# Editing a helical minibinder against a DUF5615 protein

A tryptophan on a β-strand was the most distinctive residue of this site, which also took in a serine-rich loop and one face of a helix. The target was a DUF5615 domain-containing protein from Actinomycetota.

Target sequence: MKLALDHHYSRRIAEQLRELGHDVVAAVEVGWETMEDTDVLDRCRDEGRALLTNNVADFALIARRWQESGQEHLGIVFTSDSSMPRTMDTIGRYVEVLDDLMSQYPGRLAFAGRVHWLNG

Starting binder: MLKISKELKKELKKEMNKIRKVKKKISDEELNEFIQDVADDFAKKYGEEAFVFFLNLAADIVGEQ

All structures and binding effects here were computed, and none was tested experimentally.

The 65-residue binder began with helices 2 and 3 against the target, where its A39, D40, A43 and F51 met that tryptophan, W117. Each variant was compared with the parent, meaning the best design up to that point. Residues belong to the binder unless marked as the target's.

## 1. E48M/F54T/D60Y

E48M/F54T/D60Y sent predicted binding sharply downward. In the parent, E48 and D60 formed salt bridges with target R114 and R64, and F54 lay against target V56. The edits removed both charges and the ring from helix 3, but the variant could not be placed reliably, so no single cause emerged.

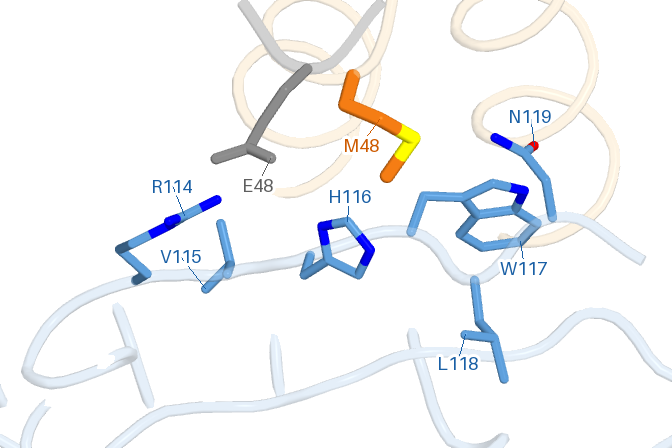
E48M laid onto the parent's pose, with the old side chain gray, the new one orange and target residues R114 to N119 blue. These views use one predicted model apiece and draw its polar contacts as dashes; the text follows the consensus of the predictions, so the two can differ.

## 2. A43H/F51S/N56K

The A43H/F51S/N56K variant was predicted to bind far less tightly than the parent. A43 had touched target W117, N56 had a backbone hydrogen bond with target R64, and F51 had covered target F78 and V115 to W117. Serine would plausibly leave that largely nonpolar patch exposed, though there was no dependable model to check.

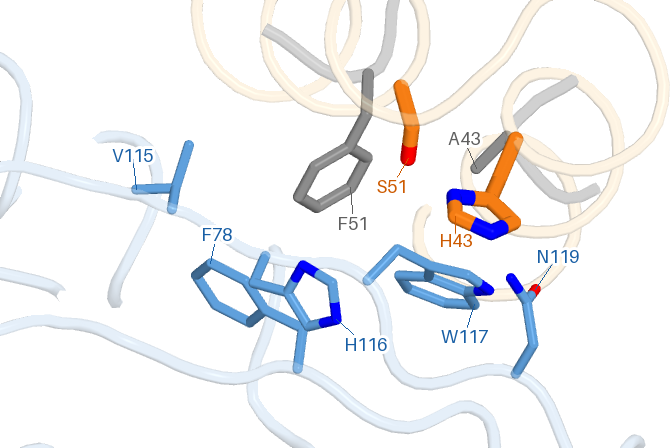
F51S and A43H overlaid on the parent's pose, beside target F78, V115, H116 and W117.

## 3. D28K/A39G

D28K/A39G was a probable improvement in modelled binding and became the parent. Position 28 made no lasting contact before or after. Glycine gave up most of alanine's packing on target W117, while D40 gained a hydrogen bond to that tryptophan. Removing the methyl may have made room for the bond, although neither edit was tried alone.

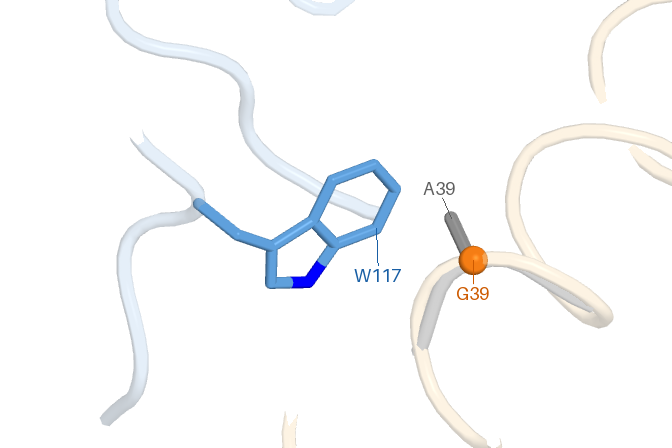
A39G beside target W117.

## 4. F51M/A59W/D60Q

With F51M/A59W/D60Q, predicted binding fell steeply, and no convincing complex formed. F51 had covered the target's strand patch, A59 had nestled among target A60, L61 and R64, and D60 had paired with that arginine. Tryptophan may have been too bulky at 59, and glutamine could not keep the salt bridge.

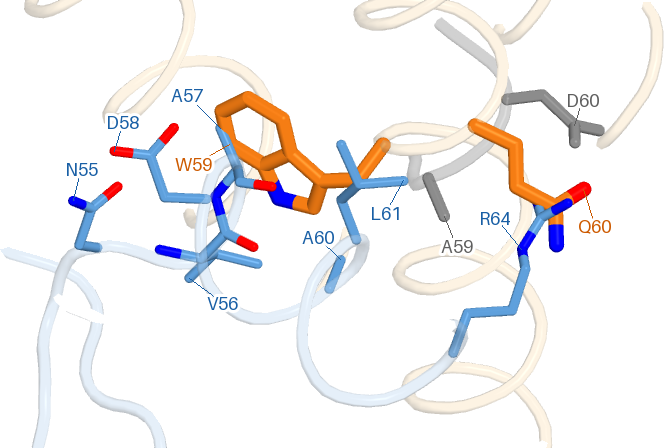
A59W and D60Q superimposed on the parent's pose, near target A60, L61 and R64.

## 5. G39A/A43V/F51Q

The G39A/A43V/F51Q variant was expected to bind less tightly than the parent. Restoring A39 restored its packing on target W117, and D40's hydrogen bond there vanished, mirroring variant 3. V43 lost touch with the tryptophan, and polar Q51 only grazed the strand that phenylalanine had covered. Any of these could have contributed.

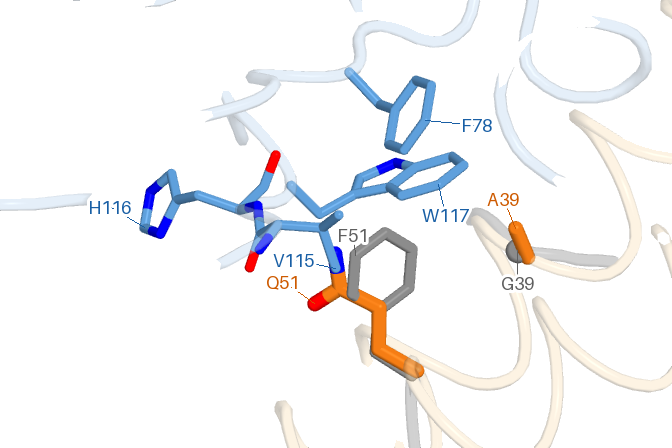
F51Q and G39A with target F78, V115, H116 and W117.

## 6. F51V/N56D/A59V

F51V/N56D/A59V was a probable wash for predicted binding, so the parent stayed. Of phenylalanine's partners, V51 kept only target W117. D56 added a salt bridge to target R64, V59 retained alanine's contacts, and K28 paired with target D58. The new charge pairs may have offset the lost packing.

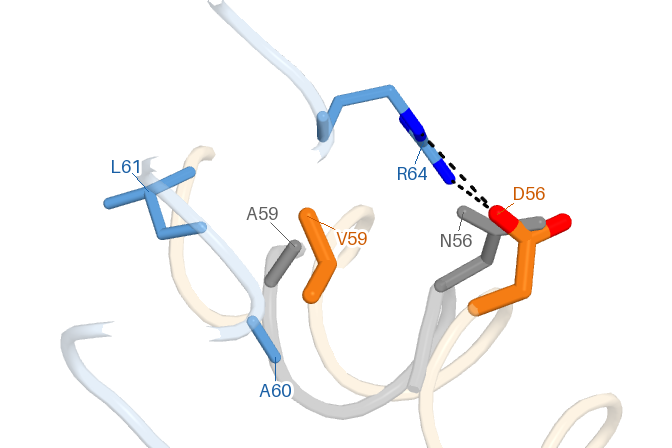
A59V and N56D with target A60, L61 and R64.

## 7. E33R/E48Q/F51M

E33R/E48Q/F51M moved predicted binding upward, and all three edits were carried forward. R33 hydrogen-bonded to target S82, where glutamate had held no steady contact. E48 had only brushed target H116 in this parent, whereas Q48 lay against target H116 and W117 and bonded to the tryptophan's backbone.

M51 covered less than phenylalanine but stayed on target W117, so the new polar contacts were a plausible source of the gain. Methionine's presence here also suggested that variant 4 had suffered mainly from its other edits.

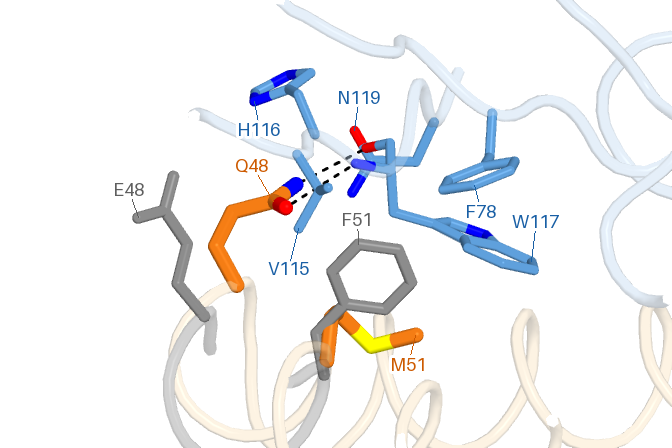
E48Q and F51M with target F78, H116 and W117.

## 8. L2F/E11D/N56M

The L2F/E11D/N56M variant was computed to bind about as tightly as the parent and was not kept. Positions 2 and 11 stayed off the interface. M56 exchanged a backbone hydrogen bond with target R64 for packing against it, apparently an even trade in this setting.

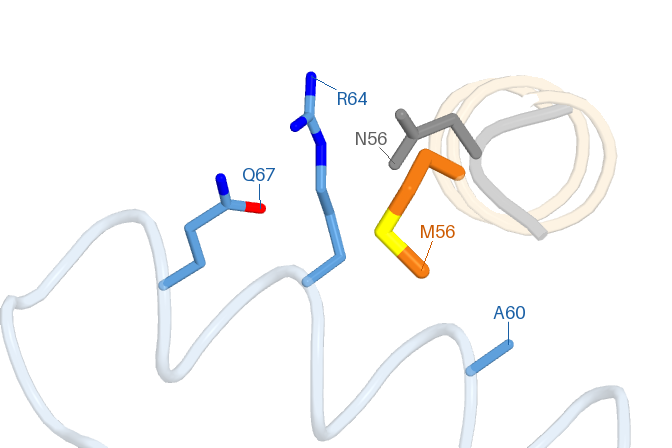
N56M near target A60, R64 and Q67.

## 9. R33M/D40A/L55D

R33M/D40A/L55D was a probable impairment of modelled binding. M33 lost the bond to target S82, and alanine could not replace D40's hydrogen bonds to target S80, S83 and W117. D55 did bond to the tryptophan, but abandoned leucine's packing on target A60, F78 and V115, a greasy surface likely to suit a carboxylate poorly.

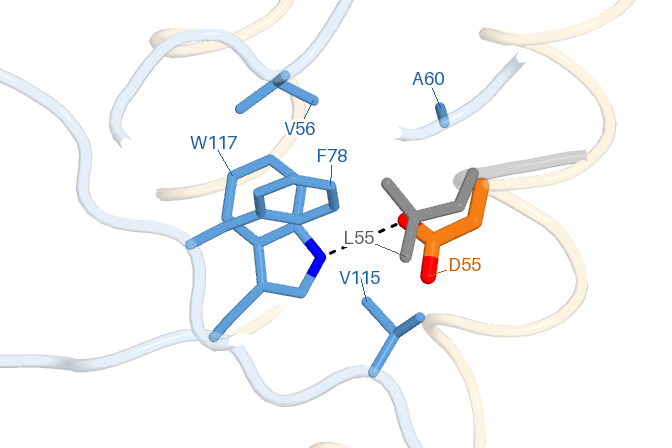
L55D among target V56, A60, F78, V115 and W117.

## 10. G39Q/D40V/G63V

For G39Q/D40V/G63V, the predicted direction was strongly downward. Q39 and V40 rested on target W117, and V63 met target L61 more fully than glycine had. However, D40's hydrogen bonds disappeared, as did R33's bond to target S82. Extra packing apparently could not replace that polar network.

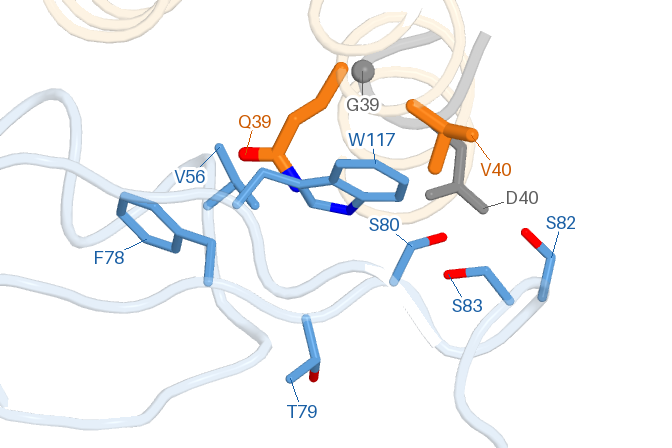
D40V and G39Q with target S80, S82, S83 and W117.

## 11. N32L/I35P/L55M

The N32L/I35P/L55M variant was predicted to bind much more weakly than the parent, with no trustworthy placement. N32 had bonded to the backbone of target N54, V56 and A57, which a leucine side chain cannot do. I35 and L55 had both supplied nonpolar packing, and proline at 35 may also have distorted helix 2.

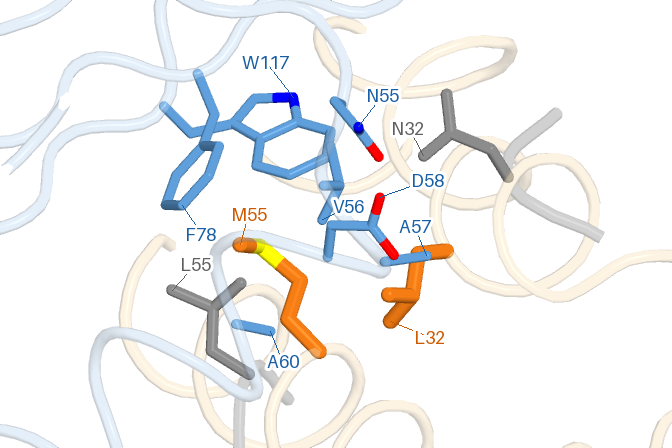
N32L and L55M laid onto the parent's pose, near target V56, A57, A60 and F78.

## 12. N32W/Q36T/D40V

N32W/Q36T/D40V came out as a severe predicted impairment, again without a reliable complex. It replaced the main hydrogen-bonding residues of helix 2 together, including Q36, which had reached the backbone of target N54 and D81. Bonds like these are directional and probably helped orient the binder.

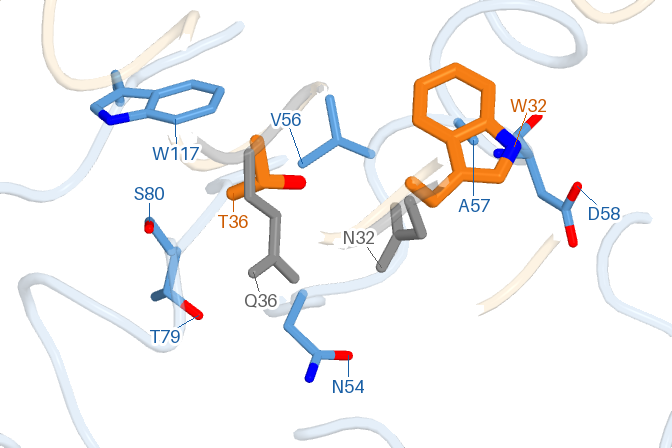
N32W and Q36T overlaid on the parent's pose, near target N54, V56, A57 and S80.

## 13. M16L/V38A/N56M

M16L/V38A/N56M raised predicted binding and became the parent. M56 traded the backbone hydrogen bond for packing on target A60 and R64, while V52 picked up target V115. Variant 8 had shown much the same rearrangement without a gain, so the contacts did not fully explain this one. Positions 16 and 38 held no steady target contact and may have acted through the binder's own fold.

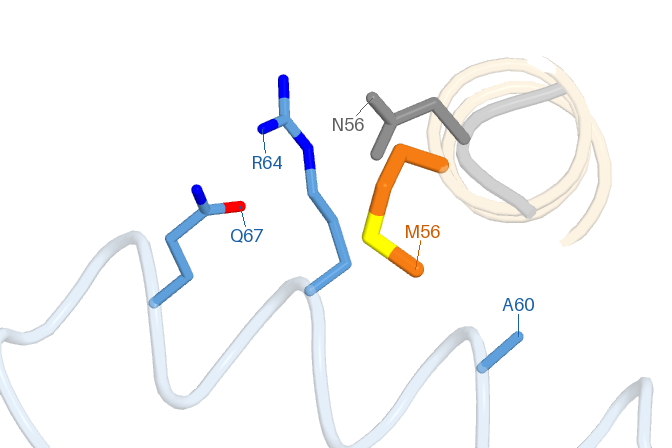
N56M beside target A60, R64 and Q67.

## 14. Q36S/D37N/A43L

The Q36S/D37N/A43L variant was expected to bind far less tightly than the parent. S36 lost glutamine's bonds to the backbone of target N54 and D81, presumably for lack of reach, and N37 lost aspartate's bond to target S82. I35 also came off target V56 and A57. L43 added target N119 to alanine's contact with the tryptophan, evidently too little to compensate.

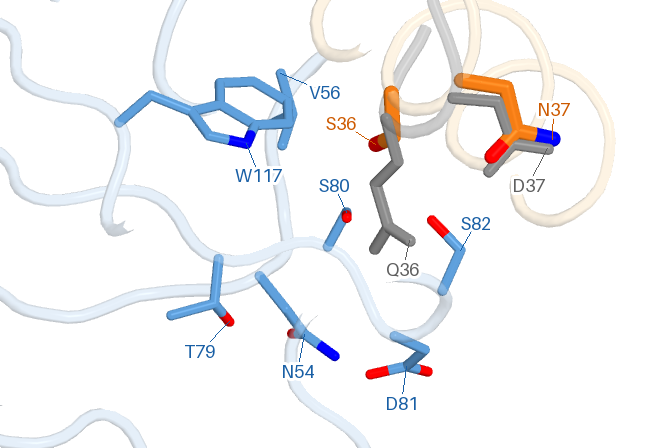
Q36S and D37N with target N54, S80, D81 and S82.

## 15. G39Y/D40Y/K44S

G39Y/D40Y/K44S was a probable large loss in modelled binding. Both tyrosines leaned on target W117, but D40's hydrogen bonds to target S83 and W117 were gone. S44 gave up only a faint contact with target S83. As in variant 10, bulk at 39 and 40 seemed a poor substitute for those bonds.

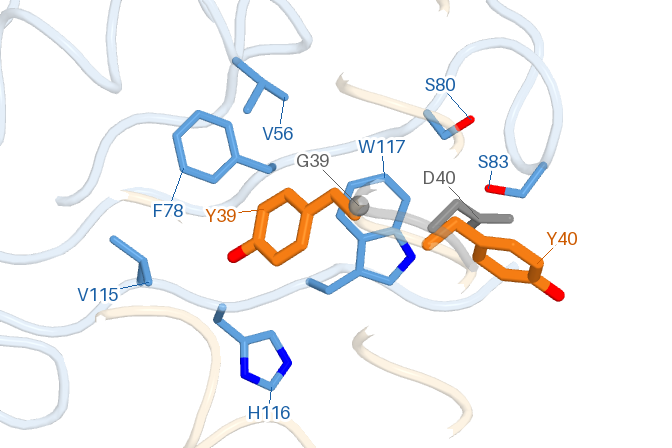
D40Y and G39Y with target F78, S80, S83 and W117.

## 16. A43Q/L55H/V62R

A43Q/L55H/V62R drove predicted binding far down and left the binder's position uncertain. A43 had touched target W117, L55 had sat against target V56, F78 and W117, and V62 had skimmed target L61. All became polar, which may have cost most at the well-packed position 55.

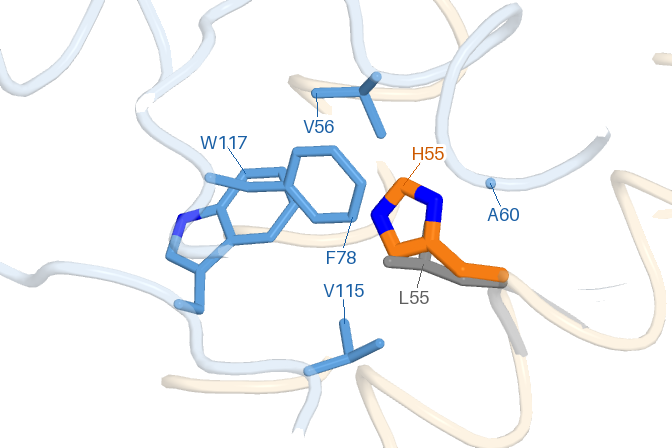
L55H superimposed on the parent's pose, among target V56, F78 and W117.

## 17. N17K/I35M/V62I

The N17K/I35M/V62I variant was predicted to bind more tightly than the parent and replaced it. M35 covered target V56 and A57 as isoleucine had, I62 lost valine's faint touch on target L61, and position 17 remained off the interface. The contacts offered no clear reason for the gain.

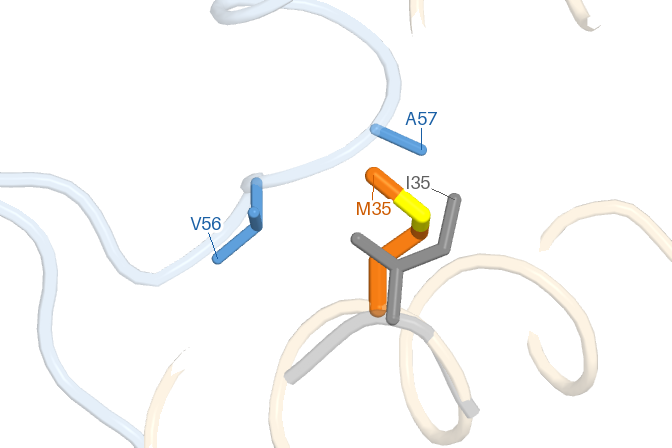
I35M with target V56 and A57.

## 18. M1S/M35V

M1S/M35V left predicted binding essentially level and was not adopted. Position 1 had no lasting contact either way, and V35 still met target V56 and A57. That spot seemed to accept aliphatic side chains of several sizes.

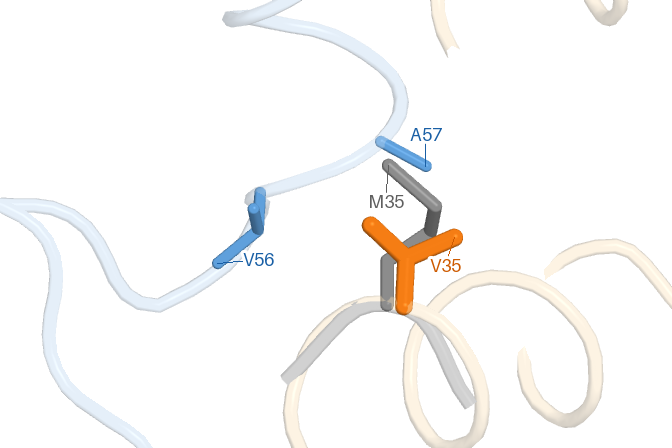
M35V with target V56 and A57.

## The final design and what the target wants

Variant 17 was the best overall, with far better predicted binding than the start. It carried M16L/N17K/D28K/E33R/I35M/V38A/A39G/E48Q/F51M/N56M/V62I.

Final sequence: MLKISKELKKELKKELKKIRKVKKKISKEELNRFMQDAGDDFAKKYGQEAMVFFLMLAADIIGEQ

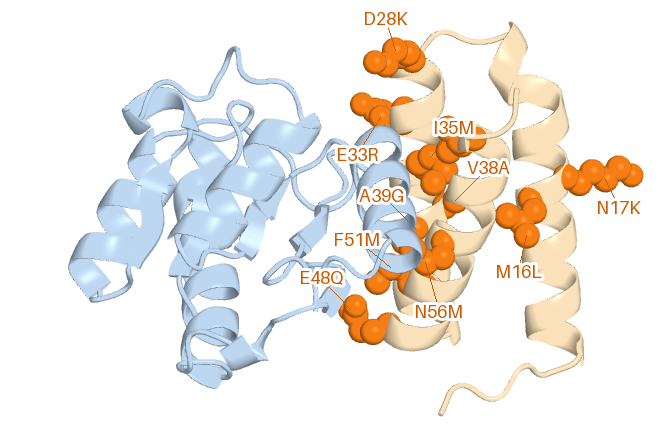
The final complex, with the target pale blue, the binder pale orange and side chains that differ from the start as orange spheres.

Because edits came in groups, the preferences at single positions remain inferences. On helix 2, the predictions favored a row of hydrogen-bonding side chains: N32 and Q36 for the target's backbone, D37 for target S82, and D40 for target S83 and W117. They also favored an aliphatic residue at 35 and small ones at 39 and 43, beside the tryptophan.

On helix 3, they favored glutamine at 48 against the target's strand, nonpolar residues at 51 and 52, and leucine at 55 over target F78. Around target R64, the preferred set was methionine at 56, a compact residue at 59 and aspartate at 60.

The changes to avoid, by these predictions, were stripping the hydrogen bonds from 32, 36 or 40, putting polar residues at 51 or 55, adding large side chains at 39 or 59, and placing proline in helix 2. Extra packing on target W117 never made up for losing the polar network beside it.